# A minibinder against a protein adenylyltransferase

A tryptophan lies just past a short strand on the target, a protein adenylyltransferase from Candidatus Saccharibacteria. The starting design, a 64-residue minibinder, pairs its first strand with that strand and lays its helix against the neighbouring target helix. All structures, and all verdicts on whether binding rises, falls or holds, are computed rather than measured.

Target: MHNRLGITTANELARAEKATAATMTTAILENVEPNSWKPSLLRDLHYKLFGQIYSWTGECRTAEIGKGTSHSAAAEHVTTQVETVLDALEQERQHWNPRTTAVLDRLAHYYSELNAIHPFREGNGRTIRLFLSLLTNHYGWWLDWTAMTAEENV

Starting binder: MKLPIRLIRRDKESGKVVVIDGVVDPDTGESEIISEKNDPPEEVKKLLLKFLKLAHAAFLEENQ

The two are predicted to dock like this:
């Protein structure tokens, strides 16, 4: 896979990617408080986590590239699916009561939906976990999964 | 090796912080709560176990 660092082995690339993503996750959790939970946030997080490693980050397979002929139908499906799920989230969360455990069950629902969509080529798990952590923190709950992001081969 | 997840409840009114630590075995998918702070409700612990199960499934797909 093409990368900005010239890394040629999968294991070395995976280690560099994991280390960079872990550092950026900590910085984002400390400094970012989103006001909306739209697809652009999900793409921005992907770019922030992986943009130092890959040039294609922050992009679902864009519908604008190769319109009508060569553009992947999967990319068009992904974009629409993400919009549908996150539109539902934005509408639903306006009525959430953070003092109840029901919010956590709805967070689990949206986590499951985003994972099923698989919106990016790579880095879906870490991006979606970070998106979810920011959302849960906004409602007074925090899921800290940074150990999964920071895991290294020993 | 077991993978840790921490769930933290931040009560904006009282400032009290509930903390629950859970783990999942990436090979078996078995999960458990390993520590608790400030008396988390049982239903919150059940929801962390649900998150551990979902995270395990996503971890397996990511690390094929």
């Amino acid at each position: 896979m093409h990368n900005r660092l010239g890394i040629t082995t999968a294991n070395e690339l995976a280690r560099a990617e994991k280390a960079t993503a872990a550092t950026m996750t900590t910085a984002i959790l400390e400094n970012v408080e989103p006001n909306s939970w739209k697809p652009s946030l999900l793409r921005d997080l992907h770019y922030k986590l992986f943009g130092q490693i890959y040039s294609w980050t922050g992009e679902c397979r864009t519908a604008e590239i190769g319109k009508g002929t060569s553009h992947s139908a999967a990319a068009e499906h992904v974009t629409t699916q993400v919009e549908t799920v996150l539109d539902a989230l934005e509408q639903e969360r306006q009525h959430w009561n953070p003092r109840t455990t029901a919010v956590l069950d709805r967070l689990a629902h949206y986590y499951s939906e985003l994972n099923a969509i698989h919106p990016f080529r790579e880095g879906n798990g870490r991006t979606i976990r970070l998106f979810l952590s920011l959302l849960t923190n906004h409602y007074g709950w925090w899921l800290d999964w940074t150990a999964m992001t920071a895991e290294e081969n020993v | 090796m077991k993978l840790p997840i921490r769930l933290i409840r931040r009560d904006k009114e009282s400032g009290k912080v509930v903390v629950i630590d859970g783990v999942v075995d990436p090979d078996t998918g078995e999960s458990e709560i390993i520590s608790e702070k400030n008396d988390p409700p049982e239903e919150v612990k059940k929801l962390l176990l649900k998150f551990l199960k979902l995270a395990h499934a996503a971890f397996l797909e990511e690390n094929q």

Substitutions are always in the binder, and residues numbered above 64 are always the target's. Each mutant is made from the running best and compared with it.

## Along the binder's helix

Does the F59A mutant bind better or worse than the starting design? Worse, by prediction. F59 only grazes the target's E151, and alanine makes no lasting contact. The binder's L3 and I5 also leave M148, and L54 leaves Y111, so the ring may support its neighbours' packing.

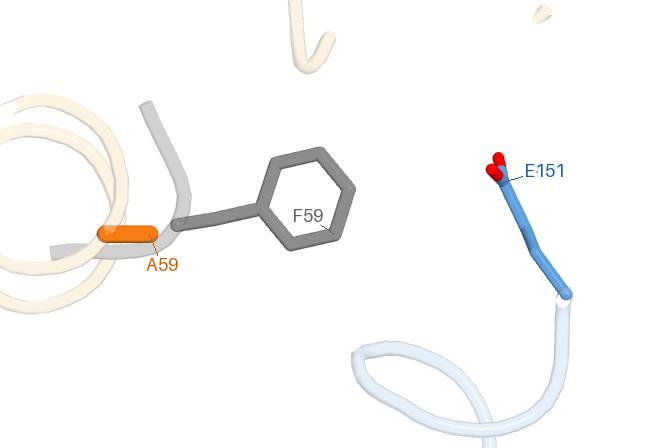
F59A beside target E151, with the old side chain gray, the new one orange and target residues blue. The close-ups each come from a single predicted structure, whose polar contacts are dashed; only those that persist from model to model count as bonds in the text.

Could L47I give the binder a tighter hold? Yes, the predicted hold is tighter, and this mutant becomes the running best. Isoleucine keeps leucine's packing on the target's L104 and D105 but gives up T101. Meanwhile the binder's V44 reaches L104 and L54 reaches S112, suggesting that the new shape seats the helix better.

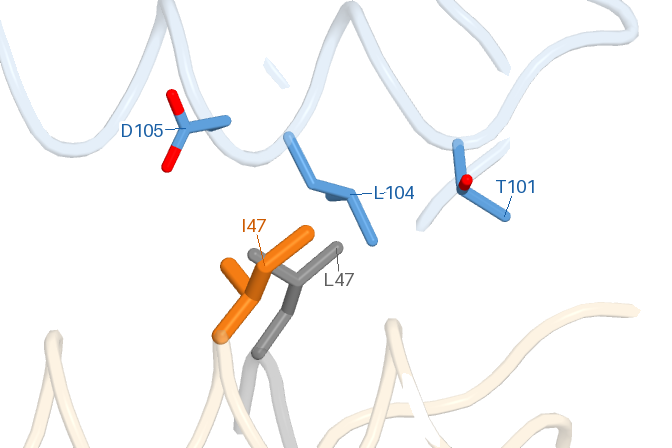
L47I with target T101, L104 and D105.

Does A58G weaken the hold? Yes, the modelled hold is reduced. Alanine's light touch on the target's Y111 and N115 disappears. Glycine also favors helices less, which may matter as much as the missing methyl group.

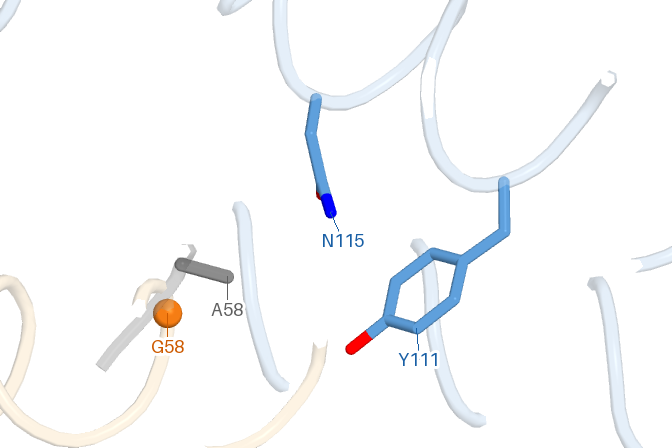
A58G with target Y111 and N115.

Does F51I hurt or help? Neither, in the prediction. F51 lies against the target's L107, A108, Y111 and L143, while isoleucine reaches only L107. The binder's L54 gains W145 and A58 gains Y111, perhaps compensating, although V44 and K50 lose some packing.

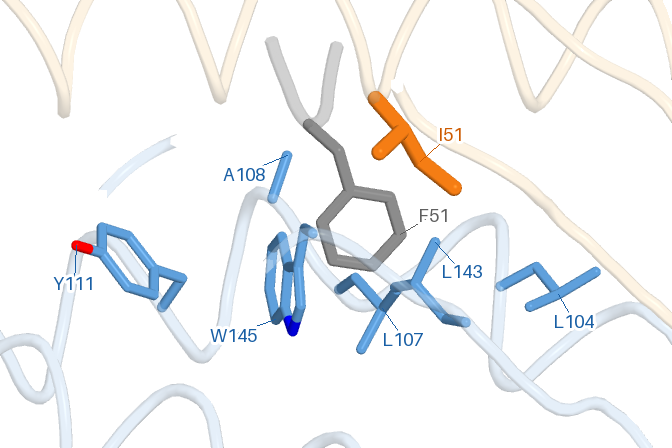
F51I among target L104, L107, A108, Y111, L143 and W145.

## The binder's strands

Would the I8S mutant bind better or worse? Better: predicted binding improves, and I8S joins L47I in the running best. Serine keeps the backbone hydrogen bond to the target's W142 but drops isoleucine's packing on it, while the binder's L3 and I5 leave M148. These losses do not explain the gain.

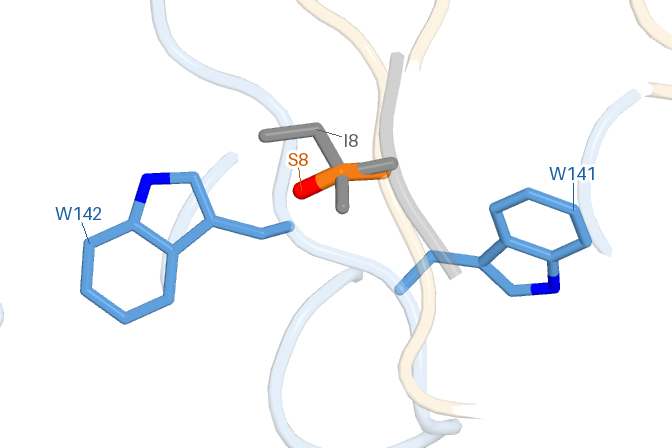
I8S beside target W141 and W142.

Might D21G tighten the grip? No, the computed grip is far looser. D21, in the binder's second strand, merely brushes the target's A147, and glycine loses that. The binder's V44 and F51 also shed packing, despite gains at M1, L3 and I47. A flexible glycine may unsettle the sheet, with effects across the interface.

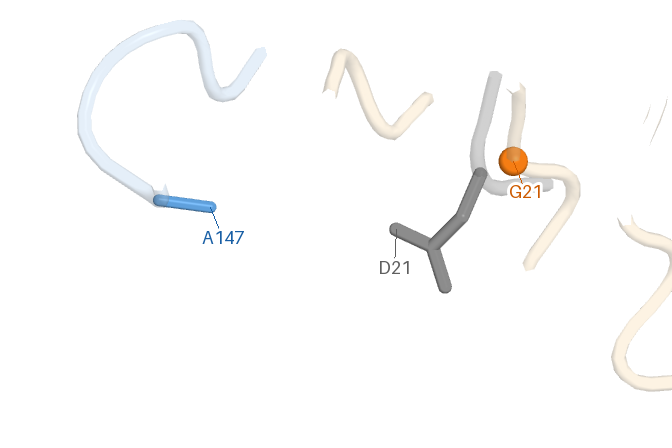
D21G near target A147.

Does I5F reduce the binder's hold? Yes, it is predicted to. Isoleucine rests on the target's W145, whereas phenylalanine only skims D144. The binder shifts, forming some new contacts but breaking the salt bridge from its K50 to D105. The larger ring probably fits poorly here.

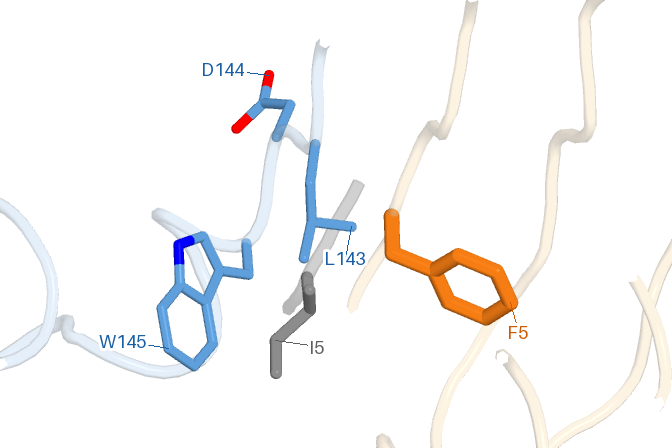
I5F with target L143, D144 and W145.

## The helix face, starting near target T101

Is V44D a help or a hindrance? It hurts predicted binding badly. Valine nestles against the target's T101, L104 and W141. Aspartate instead forms a salt bridge with R99, and the binder moves, bringing its R9 near that like-charged arginine and taking L7 off L104. The ion pair apparently cannot repay the lost nonpolar packing.

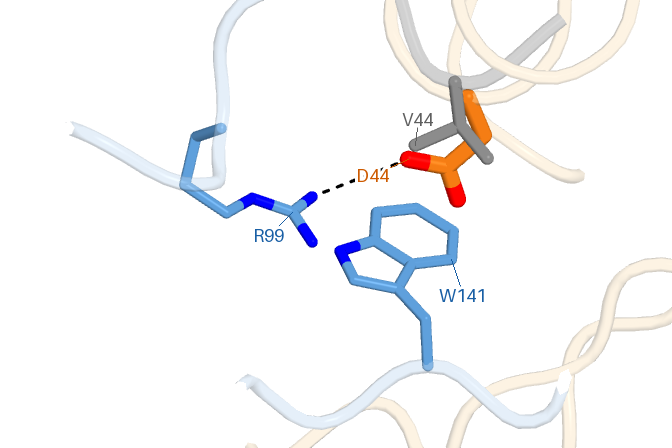
V44D with target R99 and W141, the old binder overlaid on the new pose.

Does the E43L mutant bind better or worse? Worse; modelled binding drops. Both side chains lie against the target's T101, and the binder's F51 even gains W145. The contacts offer no clear cause, though leucine cannot hydrogen-bond to T101 as glutamate does in the starting design.

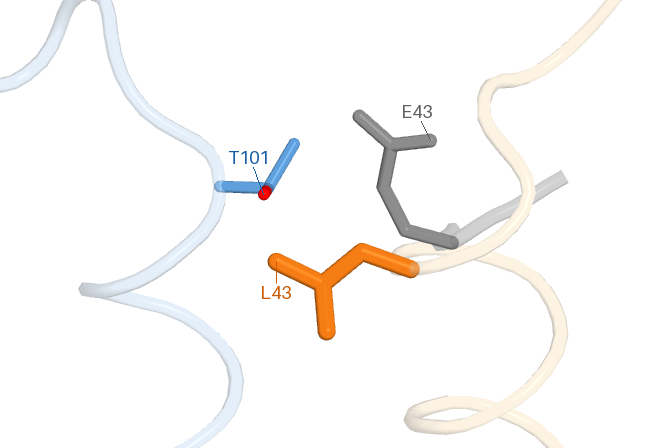
E43L beside target T101.

Could A55R secure a tighter hold? Yes, a far tighter one by prediction, and A55R enters the running best. Alanine scarcely reaches the target's Y111 and W145. Arginine packs on W145 and hydrogen-bonds to its backbone, while the binder's F51 also gains W145. These additions seem to outweigh the nearby positive charge of the target's R129 and the loss of L7's contact with W141.

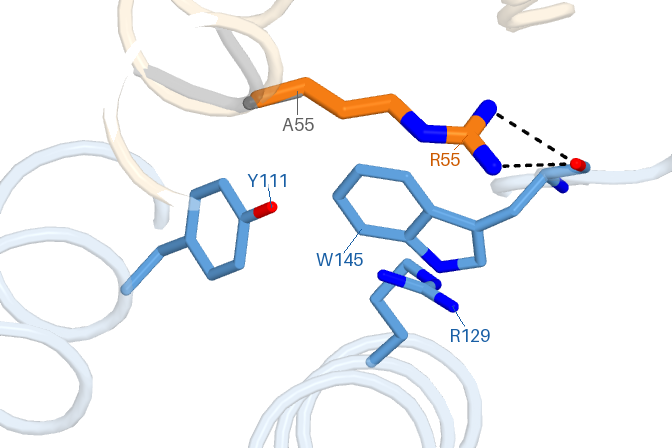
A55R with target Y111, R129 and W145.

Does L54P loosen the binder's hold? Yes, the computed hold is greatly reduced. Leucine covers the target's A108, Y111 and S112. Proline makes no stable contact, and the binder adopts a different pose. Lacking a backbone amide hydrogen, proline probably disrupts the helix.

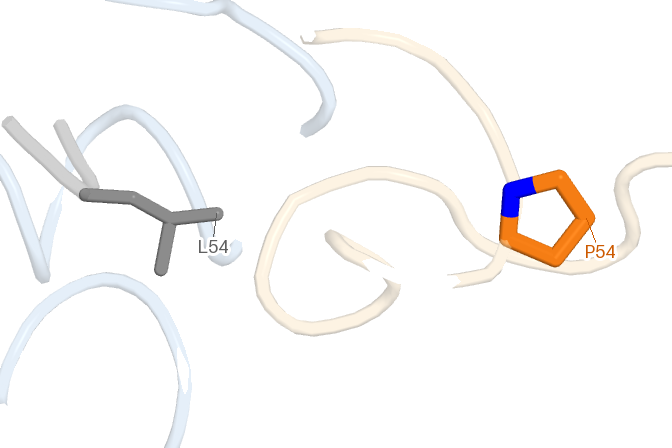
L54P, with the old binder overlaid on the new pose and no target residue close enough to draw.

Does F51M help or hurt? Neither; predicted binding is about the same. Methionine retains the target's L107, A108, Y111 and W145, losing L143. The binder's R9 gains contacts while E43, V44 and I47 lose some. Together with F51I, this suggests that the position needs no aromatic ring.

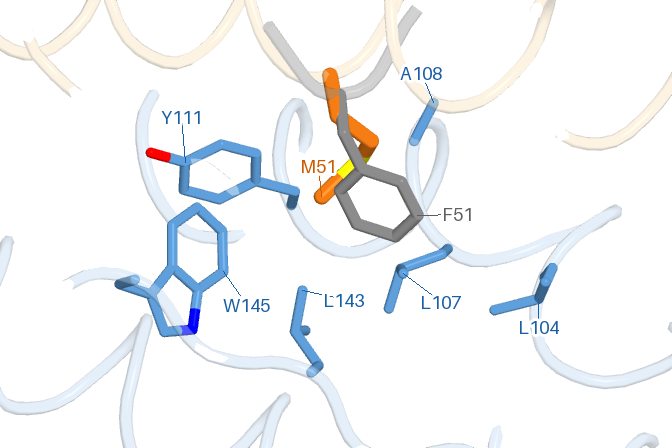
F51M among target L104, L107, A108, Y111, L143 and W145.

Is the L54A mutant a better or worse binder? Neither, as modelled. Alanine still meets the target's Y111 and S112, though both it and the binder's K50 lose A108. Since a small, helix-friendly residue suffices, proline's penalty likely comes from the backbone rather than from missing bulk.

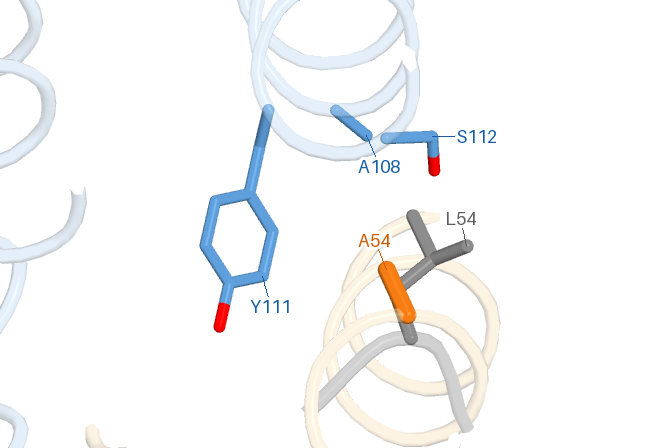
L54A with target A108, Y111 and S112.

Can E61D firm up the hold? No, the expected hold stays similar. Glutamate only just reaches the target's N115, and the shorter aspartate has no persistent partner. That marginal contact seems to contribute little.

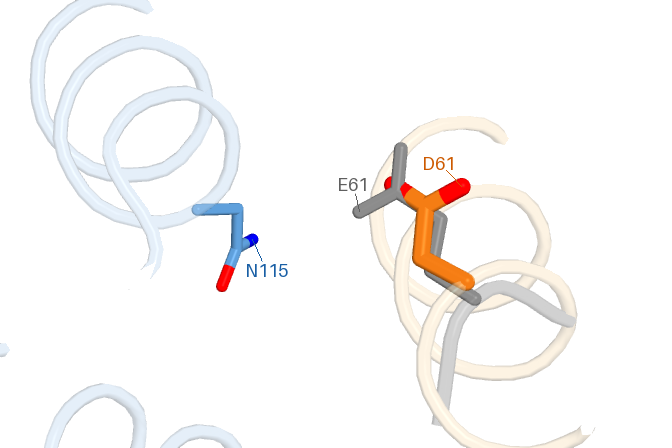
E61D near target N115.

## The strand facing target W142

Does S8W weaken the hold? No, the predicted hold is essentially unaffected. Tryptophan keeps serine's backbone hydrogen bond to the target's W142 and adds packing on it, and the binder's L7 regains W141. Bulk is accommodated but brings no evident benefit.

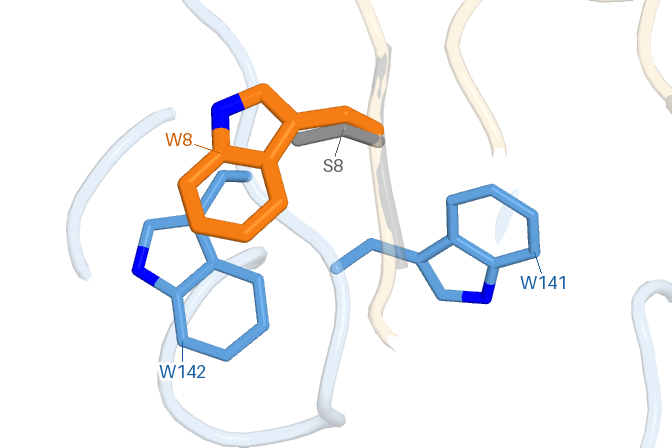
S8W beside target W141 and W142.

Does R10D hurt or help? Neither, by computation. Arginine grazes the target's W142, and aspartate makes no steady contact. Tolerance of a reversed charge suggests that this position lies outside the working interface.

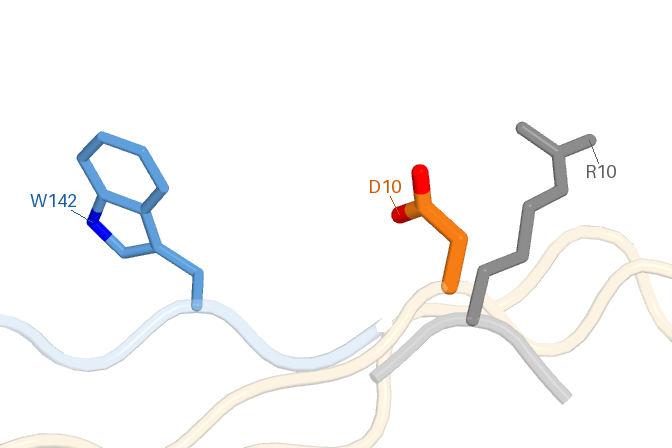
R10D near target W142.

Would the S8V mutant bind better or worse? Far worse, the prediction says. The backbone bond to the target's W142 survives, but the binder shifts: its P4 leaves T146 and M148, R9 loses its bond to P98, and L3 and I5 find new partners. Valine and isoleucine both branch at the beta carbon, unlike serine and tryptophan. That shape may be awkward here, although it usually suits strands.

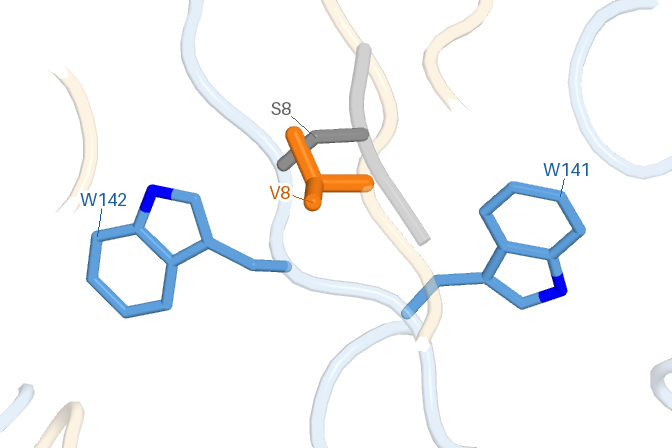
S8V beside target W141 and W142.

Could R10M give a tighter hold? No, the modelled hold stays similar. Like aspartate, methionine loses arginine's faint touch on the target's W142 and finds no replacement, again suggesting a permissive position.

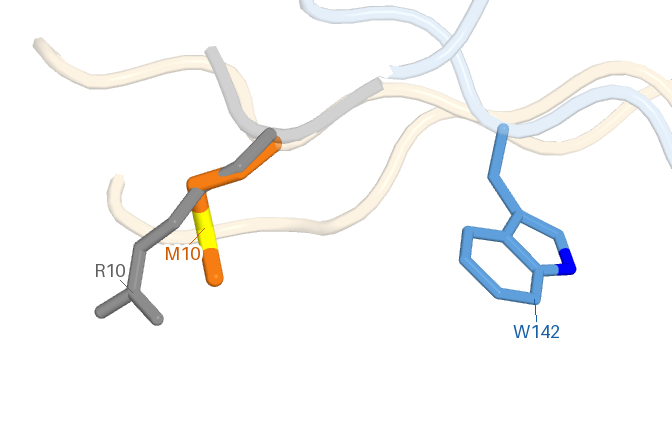
R10M near target W142.

## What this target wants

The best design overall carries I8S/L47I/A55R. It is predicted to bind far better than the start, with a confidently modelled interface.

Final binder: MKLPIRLSRRDKESGKVVVIDGVVDPDTGESEIISEKNDPPEEVKKILLKFLKLRHAAFLEENQ

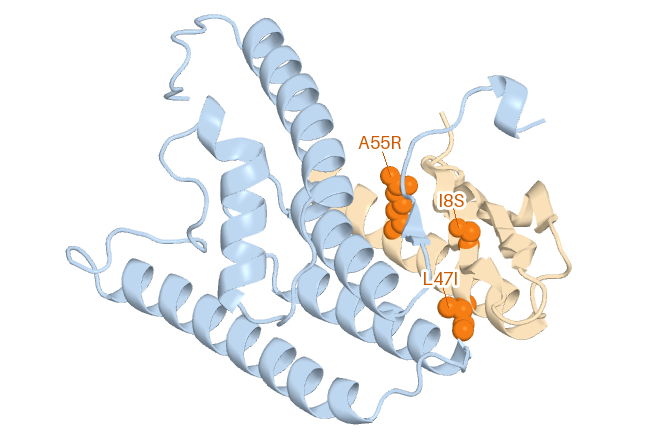
The final complex, with the target pale blue, the binder pale orange and side chains that differ from the start as orange spheres.

The predictions favor a binder strand whose positions 6 and 8 pair through the backbone with the target's D144 and W142, with isoleucine at 5 against W145. Position 8 does better with serine or tryptophan than with a beta-branched residue.

On the binder's helix, they favor nonpolar packing around the target's L104 and L107: valine at 44, isoleucine at 47, and phenylalanine, methionine or isoleucine at 51. Arginine at 55, engaging both the side chain and backbone of the target's W145, gives the largest predicted gain. Glutamate is preferred to leucine at 43, and K50 keeps its salt bridge to the target's D105. Position 54 accepts leucine or alanine, while 10 and 61 tolerate the substitutions tried.

The predictions argue against aspartate at 44, phenylalanine at 5, proline at 54, glycine at 21 or 58, and trimming F59 to alanine. Even residues that hardly meet the target may be holding the binder in shape.